# Mutating a helical minibinder against a response regulator

The target was a response regulator from Candidatus Brocadiales, a type of protein that joins a CheY-like receiver domain to a winged-helix DNA-binding domain. The sequence used may cover only one domain.

Target sequence: MNTILVVDDNTNICYMMKHYLEEMKYDVITSHSGMDALEKVKNLKPDVMLLDIVMTGMGGLEVLRRVRLFDKDIGIIMISGLLDNTFSKTAFENGADEYITKPFDLDHLHECILVDLIMRSKQ

The site lay toward the end of this chain, across two helices, a strand and nearby loops. It mixed nonpolar target residues, including F92, V115, I118 and M119, with acidic ones such as D97, E98 and E111. The binder had 69 residues and met this surface with two helices.

Starting binder: SAKEIDKILEEWQKTADKHRKEAIKKFRKVMAGSGEPDAGEKFNKVKNDYKKKHDKLRDKTVKKYRKVS

Modelled complex:
Amino acid sequence: MNTILVVDDNTNICYMMKHYLEEMKYDVITSHSGMDALEKVKNLKPDVMLLDIVMTGMGGLEVLRRVRLFDKDIGIIMISGLLDNTFSKTAFENGADEYITKPFDLDHLHECILVDLIMRSKQ
Amino acid sequence: SAKEIDKILEEWQKTADKHRKEAIKKFRKVMAGSGEPDAGEKFNKVKNDYKKKHDKLRDKTVKKYRKVS
């Protein structure tokens, strides 16, 4: 069963994403901070992480950098606000698999998740 | 500049989307023939082809970012 970690300090966004992804039959974990996200990646080993860039405290680019120190295989999809596109350089340099800007098409997001899951698959 | 970074990101997104959609189509074809003796080999070929394209695109995109930084 495929597990998705959604990381955003906006709880409404996490709830909306969790609801959508659960309808698609994924197991969904949510996190509202960078430190909590790091702990959940280590302990729960999700297959894909949807990672918002701008968060209070530890931001998404730092989460990405730290996760890649110990997990090179987890799929990481960066999610950026409209005015945050300048972070894309750092995201790609640090090993993000995808970079999606808000607002985004849910079908597009699902295609990104699907391919990341396929790439982790041993089948 | 921010405008140049936006353009580079847009180019990456268009190309990545094309590669992703192509991979999904090929994956669906392999799954439709999953009873065939070479289905596993075809599956791995689609994965490897996509990985190669995606890695090349990332490297190209990082090079473009470095030229405008």

All structures and outcomes here came from computed predictions, not from measurements. Each mutant was made from, and compared with, the running best, which was initially the starting binder. Mutations always refer to the binder.

## 1. R20K and R66D

R20, on the binder's first helix, formed a salt bridge with target E98 and lay against E111, C112 and V115. R66, on the second, only grazed target K89 and E93. Together the mutations were predicted to be harmless but no help, so the starting binder stayed.

K20 kept the arginine's partners, suggesting that either long, positive side chain could serve. D66 paired with target K89 but approached the negative E93, effects that may have cancelled.

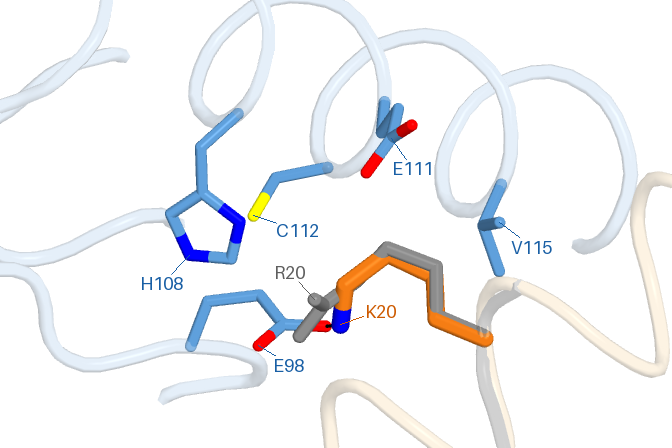
R20K, with the old side chain in gray, the new one in orange, and target E98, H108, E111, C112 and V115 in blue. Throughout, dashed lines are the polar contacts of just the one model drawn; some don't hold up in repeat predictions, and the text doesn't count them.

## 2. Y65R

Y65, near the end of the second helix, hydrogen-bonded to target S88 and rested against S88, K89 and F92. The mutant was a far poorer predicted binder.

It could not be placed reliably on the target. Arginine probably failed to replace the ring's fit against F92, and its charge may have repelled K89.

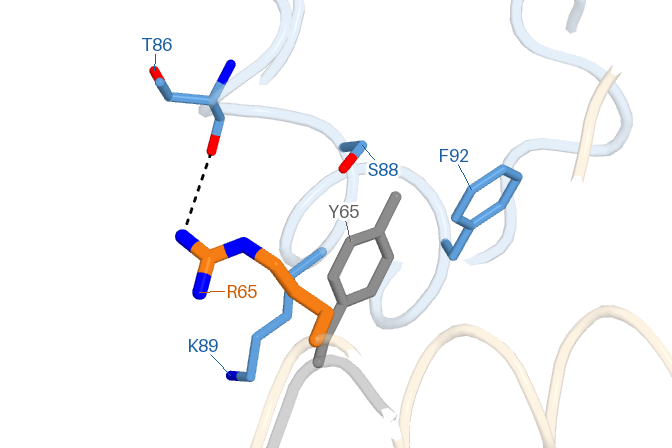
Y65R beside target T86, S88, K89 and F92.

## 3. D6L and F27Y

At opposite ends of the first helix, D6 hydrogen-bonded to target N85 and F27 touched target I118. The modelled interaction got stronger, and this mutant became the running best.

L6 traded the hydrogen bond for packing against N85, while Y27 stayed on I118. Leucine may have avoided the cost of partly burying a charge, but neither mutation was tested alone.

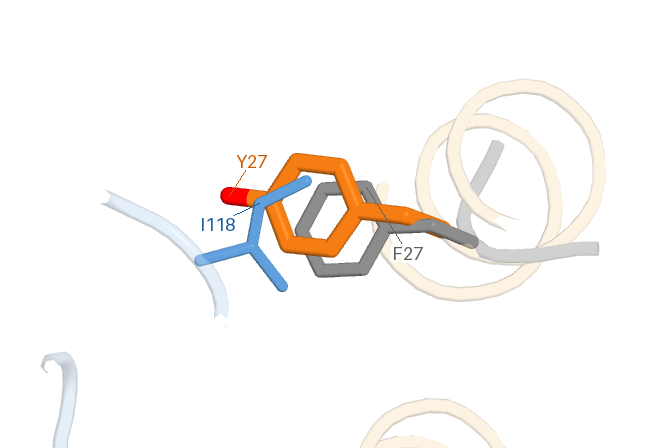
F27Y next to target I118.

## 4. L9Y and R20N

L9, on the first helix, nestled among target N85, S88, F92 and Y99, and R20 supplied the salt bridge to target E98. The pair was predicted to be very harmful.

No dependable model of the complex emerged. Tyrosine may have been too bulky for the leucine's space, and short, neutral asparagine cannot form a salt bridge. Either could account for the loss.

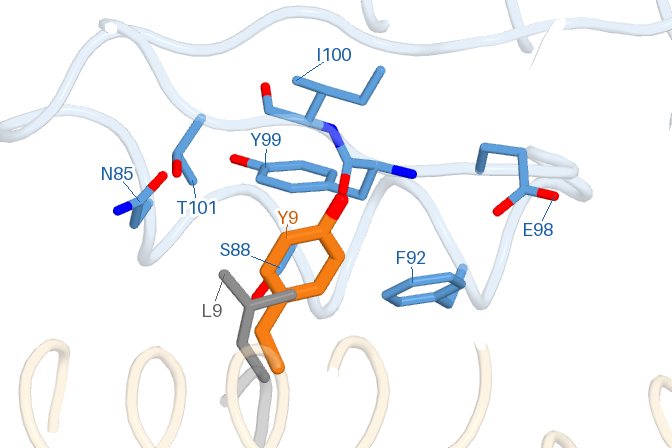
L9Y laid onto the earlier design's pose, among target residues including N85, S88, F92 and Y99.

## 5. I24V

I24, on the first helix, sat against target E111, L114 and V115. Shortening it by one carbon gave a far better predicted binder and the new running best.

V24 kept E111 and L114 but left V115. Elsewhere, binder I5, L6 and W12 reached target K89, T86 and Y99, respectively, and binder D17 was no longer near the like-charged E111. Binder L9 lost target F92, and Q13 lost its hydrogen bond to target Y99. The smaller side chain perhaps let the helix settle differently, though these mixed changes did not clearly explain so large a gain.

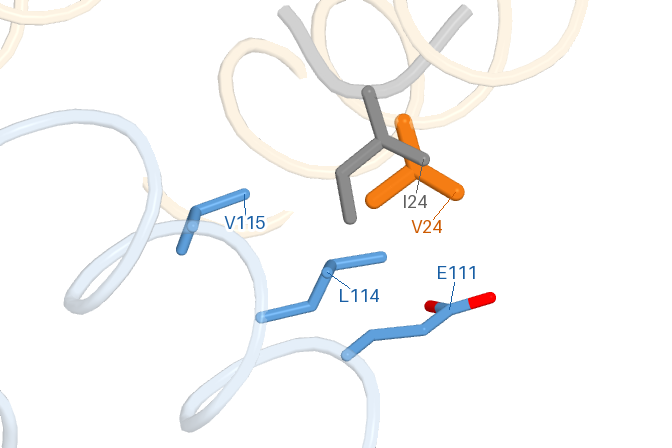
I24V with target E111, L114 and V115.

## 6. Y65L and R66D

Y65 lay against target F92 and hydrogen-bonded to S88 and, through backbone, K89. R66 had only marginal contact with target K89 and E93. With both replaced, the modelled interaction got much weaker.

L65 retained the packing partners without the hydrogen bonds, and D66 formed a salt bridge with K89. Since R66D had been tolerated in mutant 1, losing the tyrosine was the likelier cause.

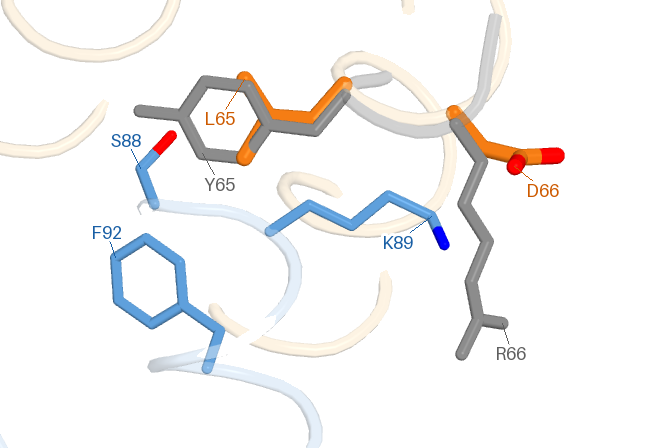
Y65L and R66D near target S88, K89 and F92, with the old binder laid onto the new pose.

## 7. H54D and R58L

On the second helix, H54 hydrogen-bonded to the backbone of target D97 and touched D97 and M119, while R58 skimmed target A96 and D97. These mutations were predicted to be strongly harmful.

The binder's position became uncertain. Adding a negative charge and removing a positive one near acidic D97 and E98 plausibly caused repulsion, although the two effects could not be separated.

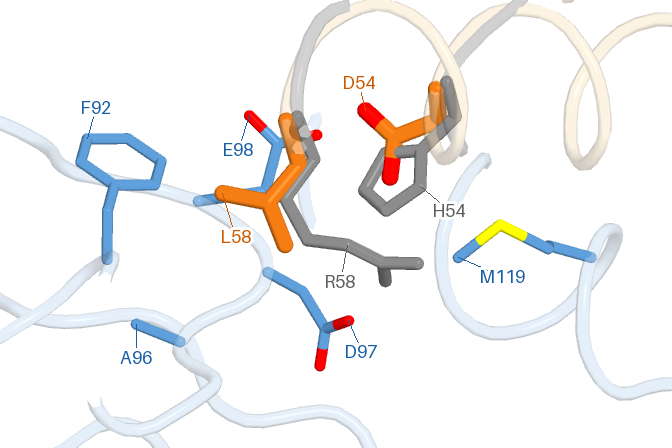
H54D and R58L laid onto the earlier design's pose, with target F92, A96, D97, E98 and M119.

## 8. R20E and F43M

R20 paired with target E98, and F43, on the second helix, leaned on target I118, S121 and Q123. The result was a much poorer predicted binder.

There was no trustworthy complex to inspect. Glutamate would have faced the acidic E98 and E111, so repulsion was a likely cause, consistent with the lysine and asparagine mutants. Losing the F43 ring may also have mattered.

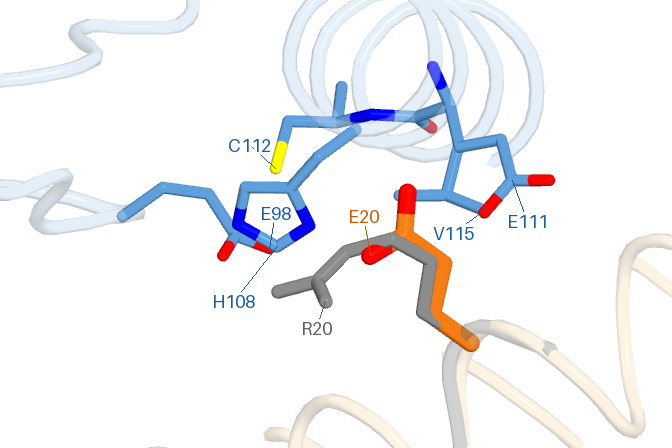
R20E laid onto the earlier design's pose, near target E98, H108, E111, C112 and V115.

## 9. L6T and W12N

On the first helix, L6 touched target N85 and T86, and W12 covered target F92, E98 and Y99. The modelled interaction stayed about as strong, and the running best was retained.

T6 hardly reached N85, and N12 kept only F92. Binder Q13 regained its bond to the target Y99 backbone and binder T61 met F92, which may have compensated. Neither large side chain appeared essential.

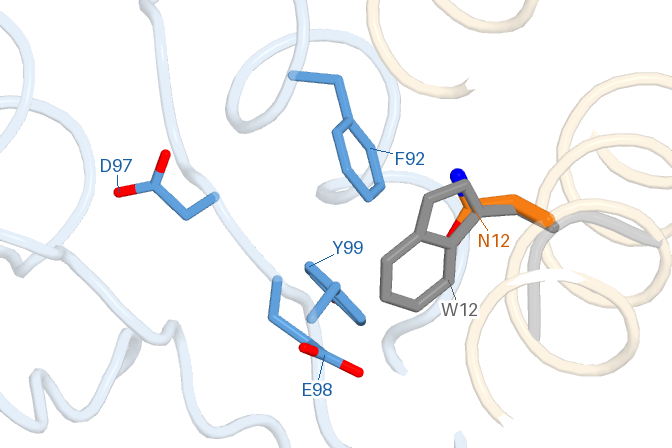
W12N beside target F92, D97, E98 and Y99.

## 10. E4K and R28K

Both positions lay on the first helix, where E4 had no consistent target partner and R28 just brushed target E111. The mutations were predicted to be helpful and were carried forward into the running best.

Neither lysine made lasting contact, while binder W12 lost target Y99 and binder Y50 lost its hydrogen bond to target E98. The contacts did not explain the gain. A more positive overall charge may have suited the acidic site.

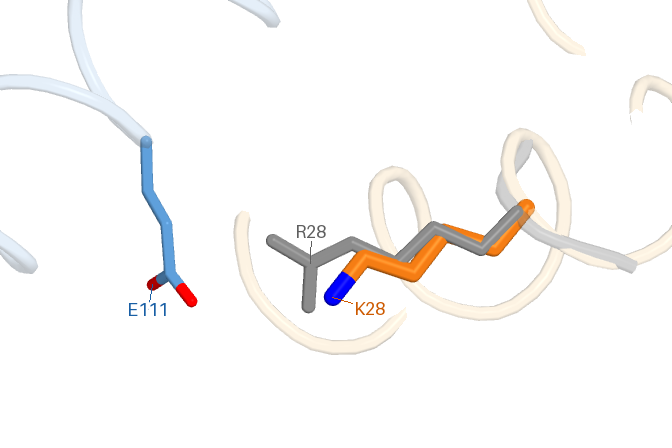
R28K with target E111.

## 11. A2H and V62I

A2, at the start of the first helix, scarcely met target T86, while V62, on the second, rested on target F92 and E93. This mutant was neither a better nor a poorer predicted binder, and was set aside.

H2 packed against T86 and I62 kept the valine's partners, while binder Y65 lost its backbone hydrogen bond with target K89. There seemed to be room for extra bulk, but no reward for it.

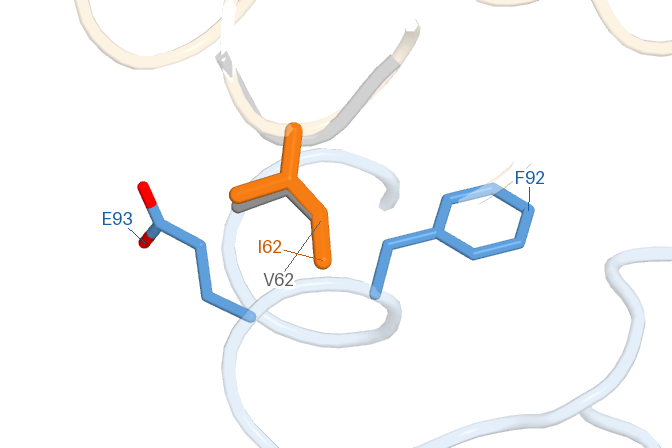
V62I alongside target F92 and E93.

## 12. K51W

K51, on the second helix, lay against target M119. With tryptophan there, the modelled interaction got far weaker.

W51 touched target D97, M119 and R120 and hydrogen-bonded to the M119 backbone. However, binder I5 and L6 shifted partners, and binder D17 again approached the negative E111. The large ring may have displaced the binder, or the lost positive charge may have mattered. Extra local contact did not ensure a better interface overall.

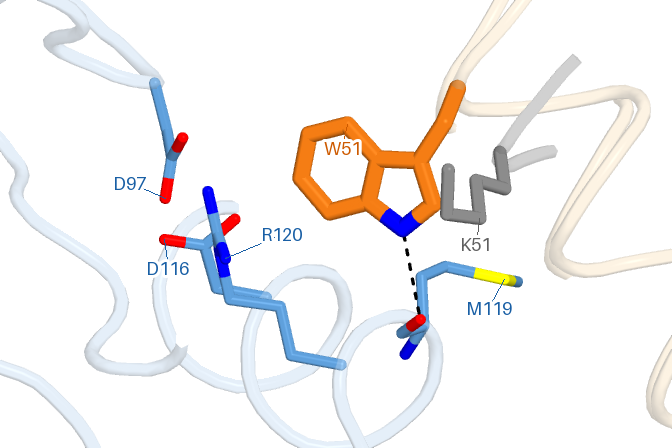
K51W among target D97, D116, M119 and R120.

## 13. F43V and R66E

F43 packed against target I118 and S121, while R66 remained at the fringe near target K89 and E93. The combination was predicted to be very harmful.

V43 touched only target Q123, and E66 made little contact with K89. Because an acidic residue at 66 had been tolerated in mutant 1, the likelier problem was that valine was too small to replace the ring.

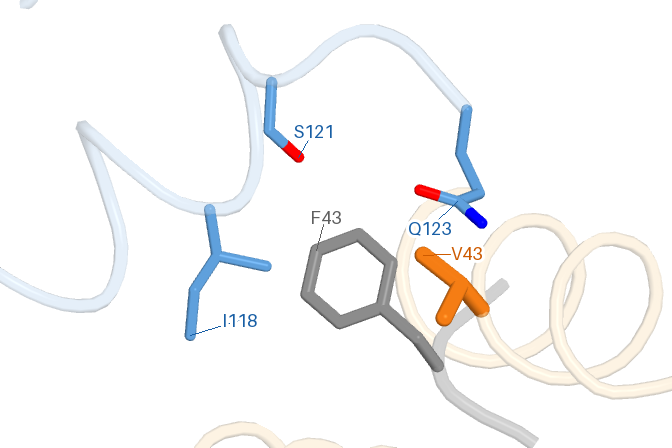
F43V with target I118, S121 and Q123.

## 14. Y50E and Y65W

Y50, on the second helix, covered target V115 and M119, and Y65 held its place against target S88, K89 and F92. Replacing both tyrosines gave a poorer predicted binder.

Both new residues kept those packing partners, but W65 lacked the tyrosine's hydrogen bonds, and E50 put a charge against nonpolar side chains. Either could have contributed.

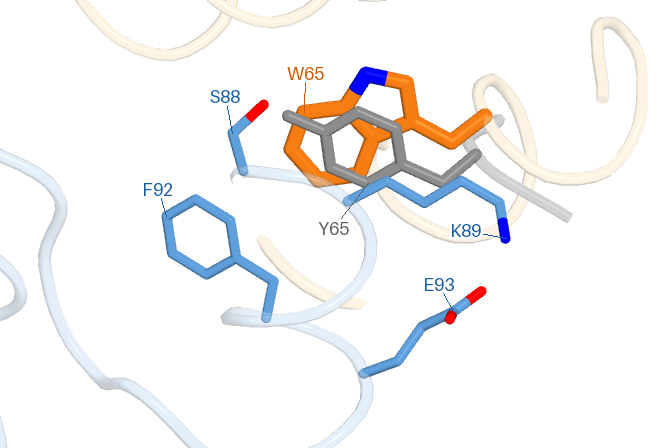
Y65W beside target S88, K89, F92 and E93.

## 15. R58N and Y65F

In the running best, R58 hydrogen-bonded to the backbone of target F92 and A96 and touched G95, while Y65 hydrogen-bonded to target S88. The modelled interaction got weaker.

N58 instead touched F92 and bonded to the target D97 backbone. F65 preserved the tyrosine's contacts except the hydrogen bond to S88. This suggested a role for the hydroxyl group, though removing the arginine could also explain the decline.

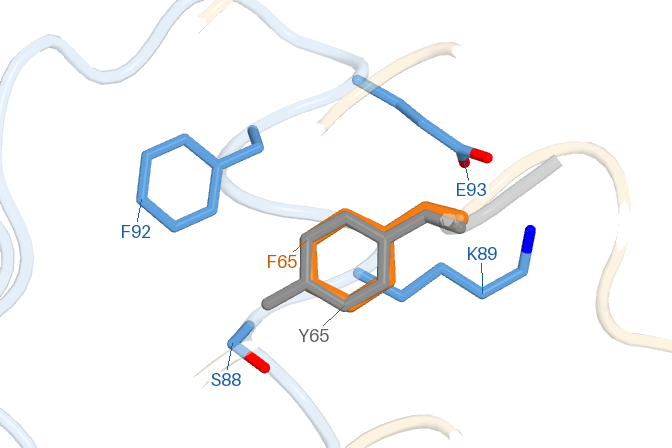
Y65F with target S88, K89, F92 and E93.

## 16. Q13I and K47I

Q13, on the first helix, hydrogen-bonded to the backbone of target Y99. K47, on the second, did the same with target S121 and lay along I118. These substitutions were predicted to be highly harmful.

I13 had no stable partner, I47 kept only I118, and binder F43 lost its contact with I118. Isoleucine side chains cannot form hydrogen bonds, which probably mattered. Mutant 5 had improved without the Q13 bond, pointing tentatively toward K47I.

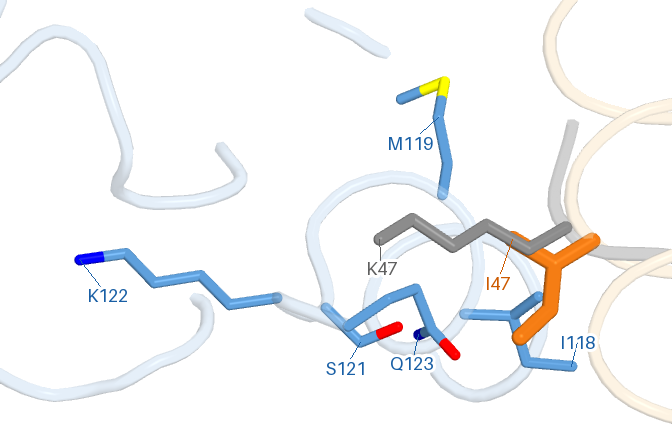
K47I near target I118, M119, S121, K122 and Q123.

## What the target wants from a binder

The overall best was mutant 10, carrying E4K, D6L, I24V, F27Y and R28K. It was a far better predicted binder than the start, and its interface was modelled with confidence.

Final binder: SAKKILKILEEWQKTADKHRKEAVKKYKKVMAGSGEPDAGEKFNKVKNDYKKKHDKLRDKTVKKYRKVS

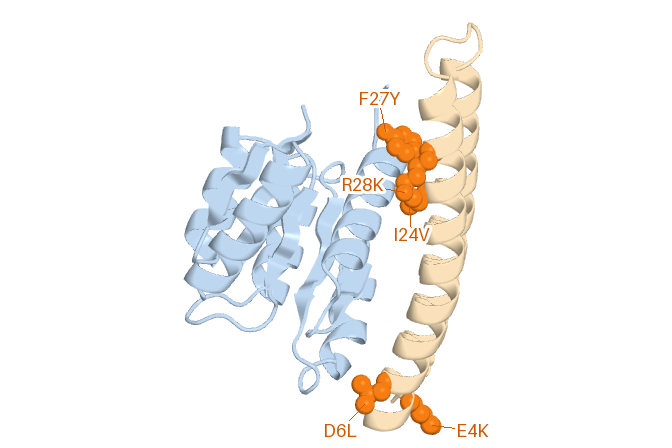
The whole final complex, with the target in pale blue, the binder in pale orange and side chains that differ from the start as orange spheres.

On the first helix, the predictions favored a long, positive side chain at 20 to meet target E98, and valine over isoleucine at 24, the only gain traced to a single mutation. L6 with Y27, and K4 with K28, were favored as pairs. Positions 2, 6 and 12, like 62 on the other helix, tolerated the alternatives tried in their respective pairs.

On the second helix, they favored tyrosine at 65 against target S88, K89 and F92, and lysine over tryptophan at 51. Paired mutations gave less direct support for aromatic rings at 43 and 50 over target V115, I118 and M119, and for hydrogen-bonding side chains at 47, 54 and 58 facing the target backbone.

The predictions argued against acidic residues at 20, 50 or 54, added bulk at 9 or 51, and nonpolar replacements for side chains bonded to the target backbone. Of these warnings, only the one at 51 rested on a mutation tested alone.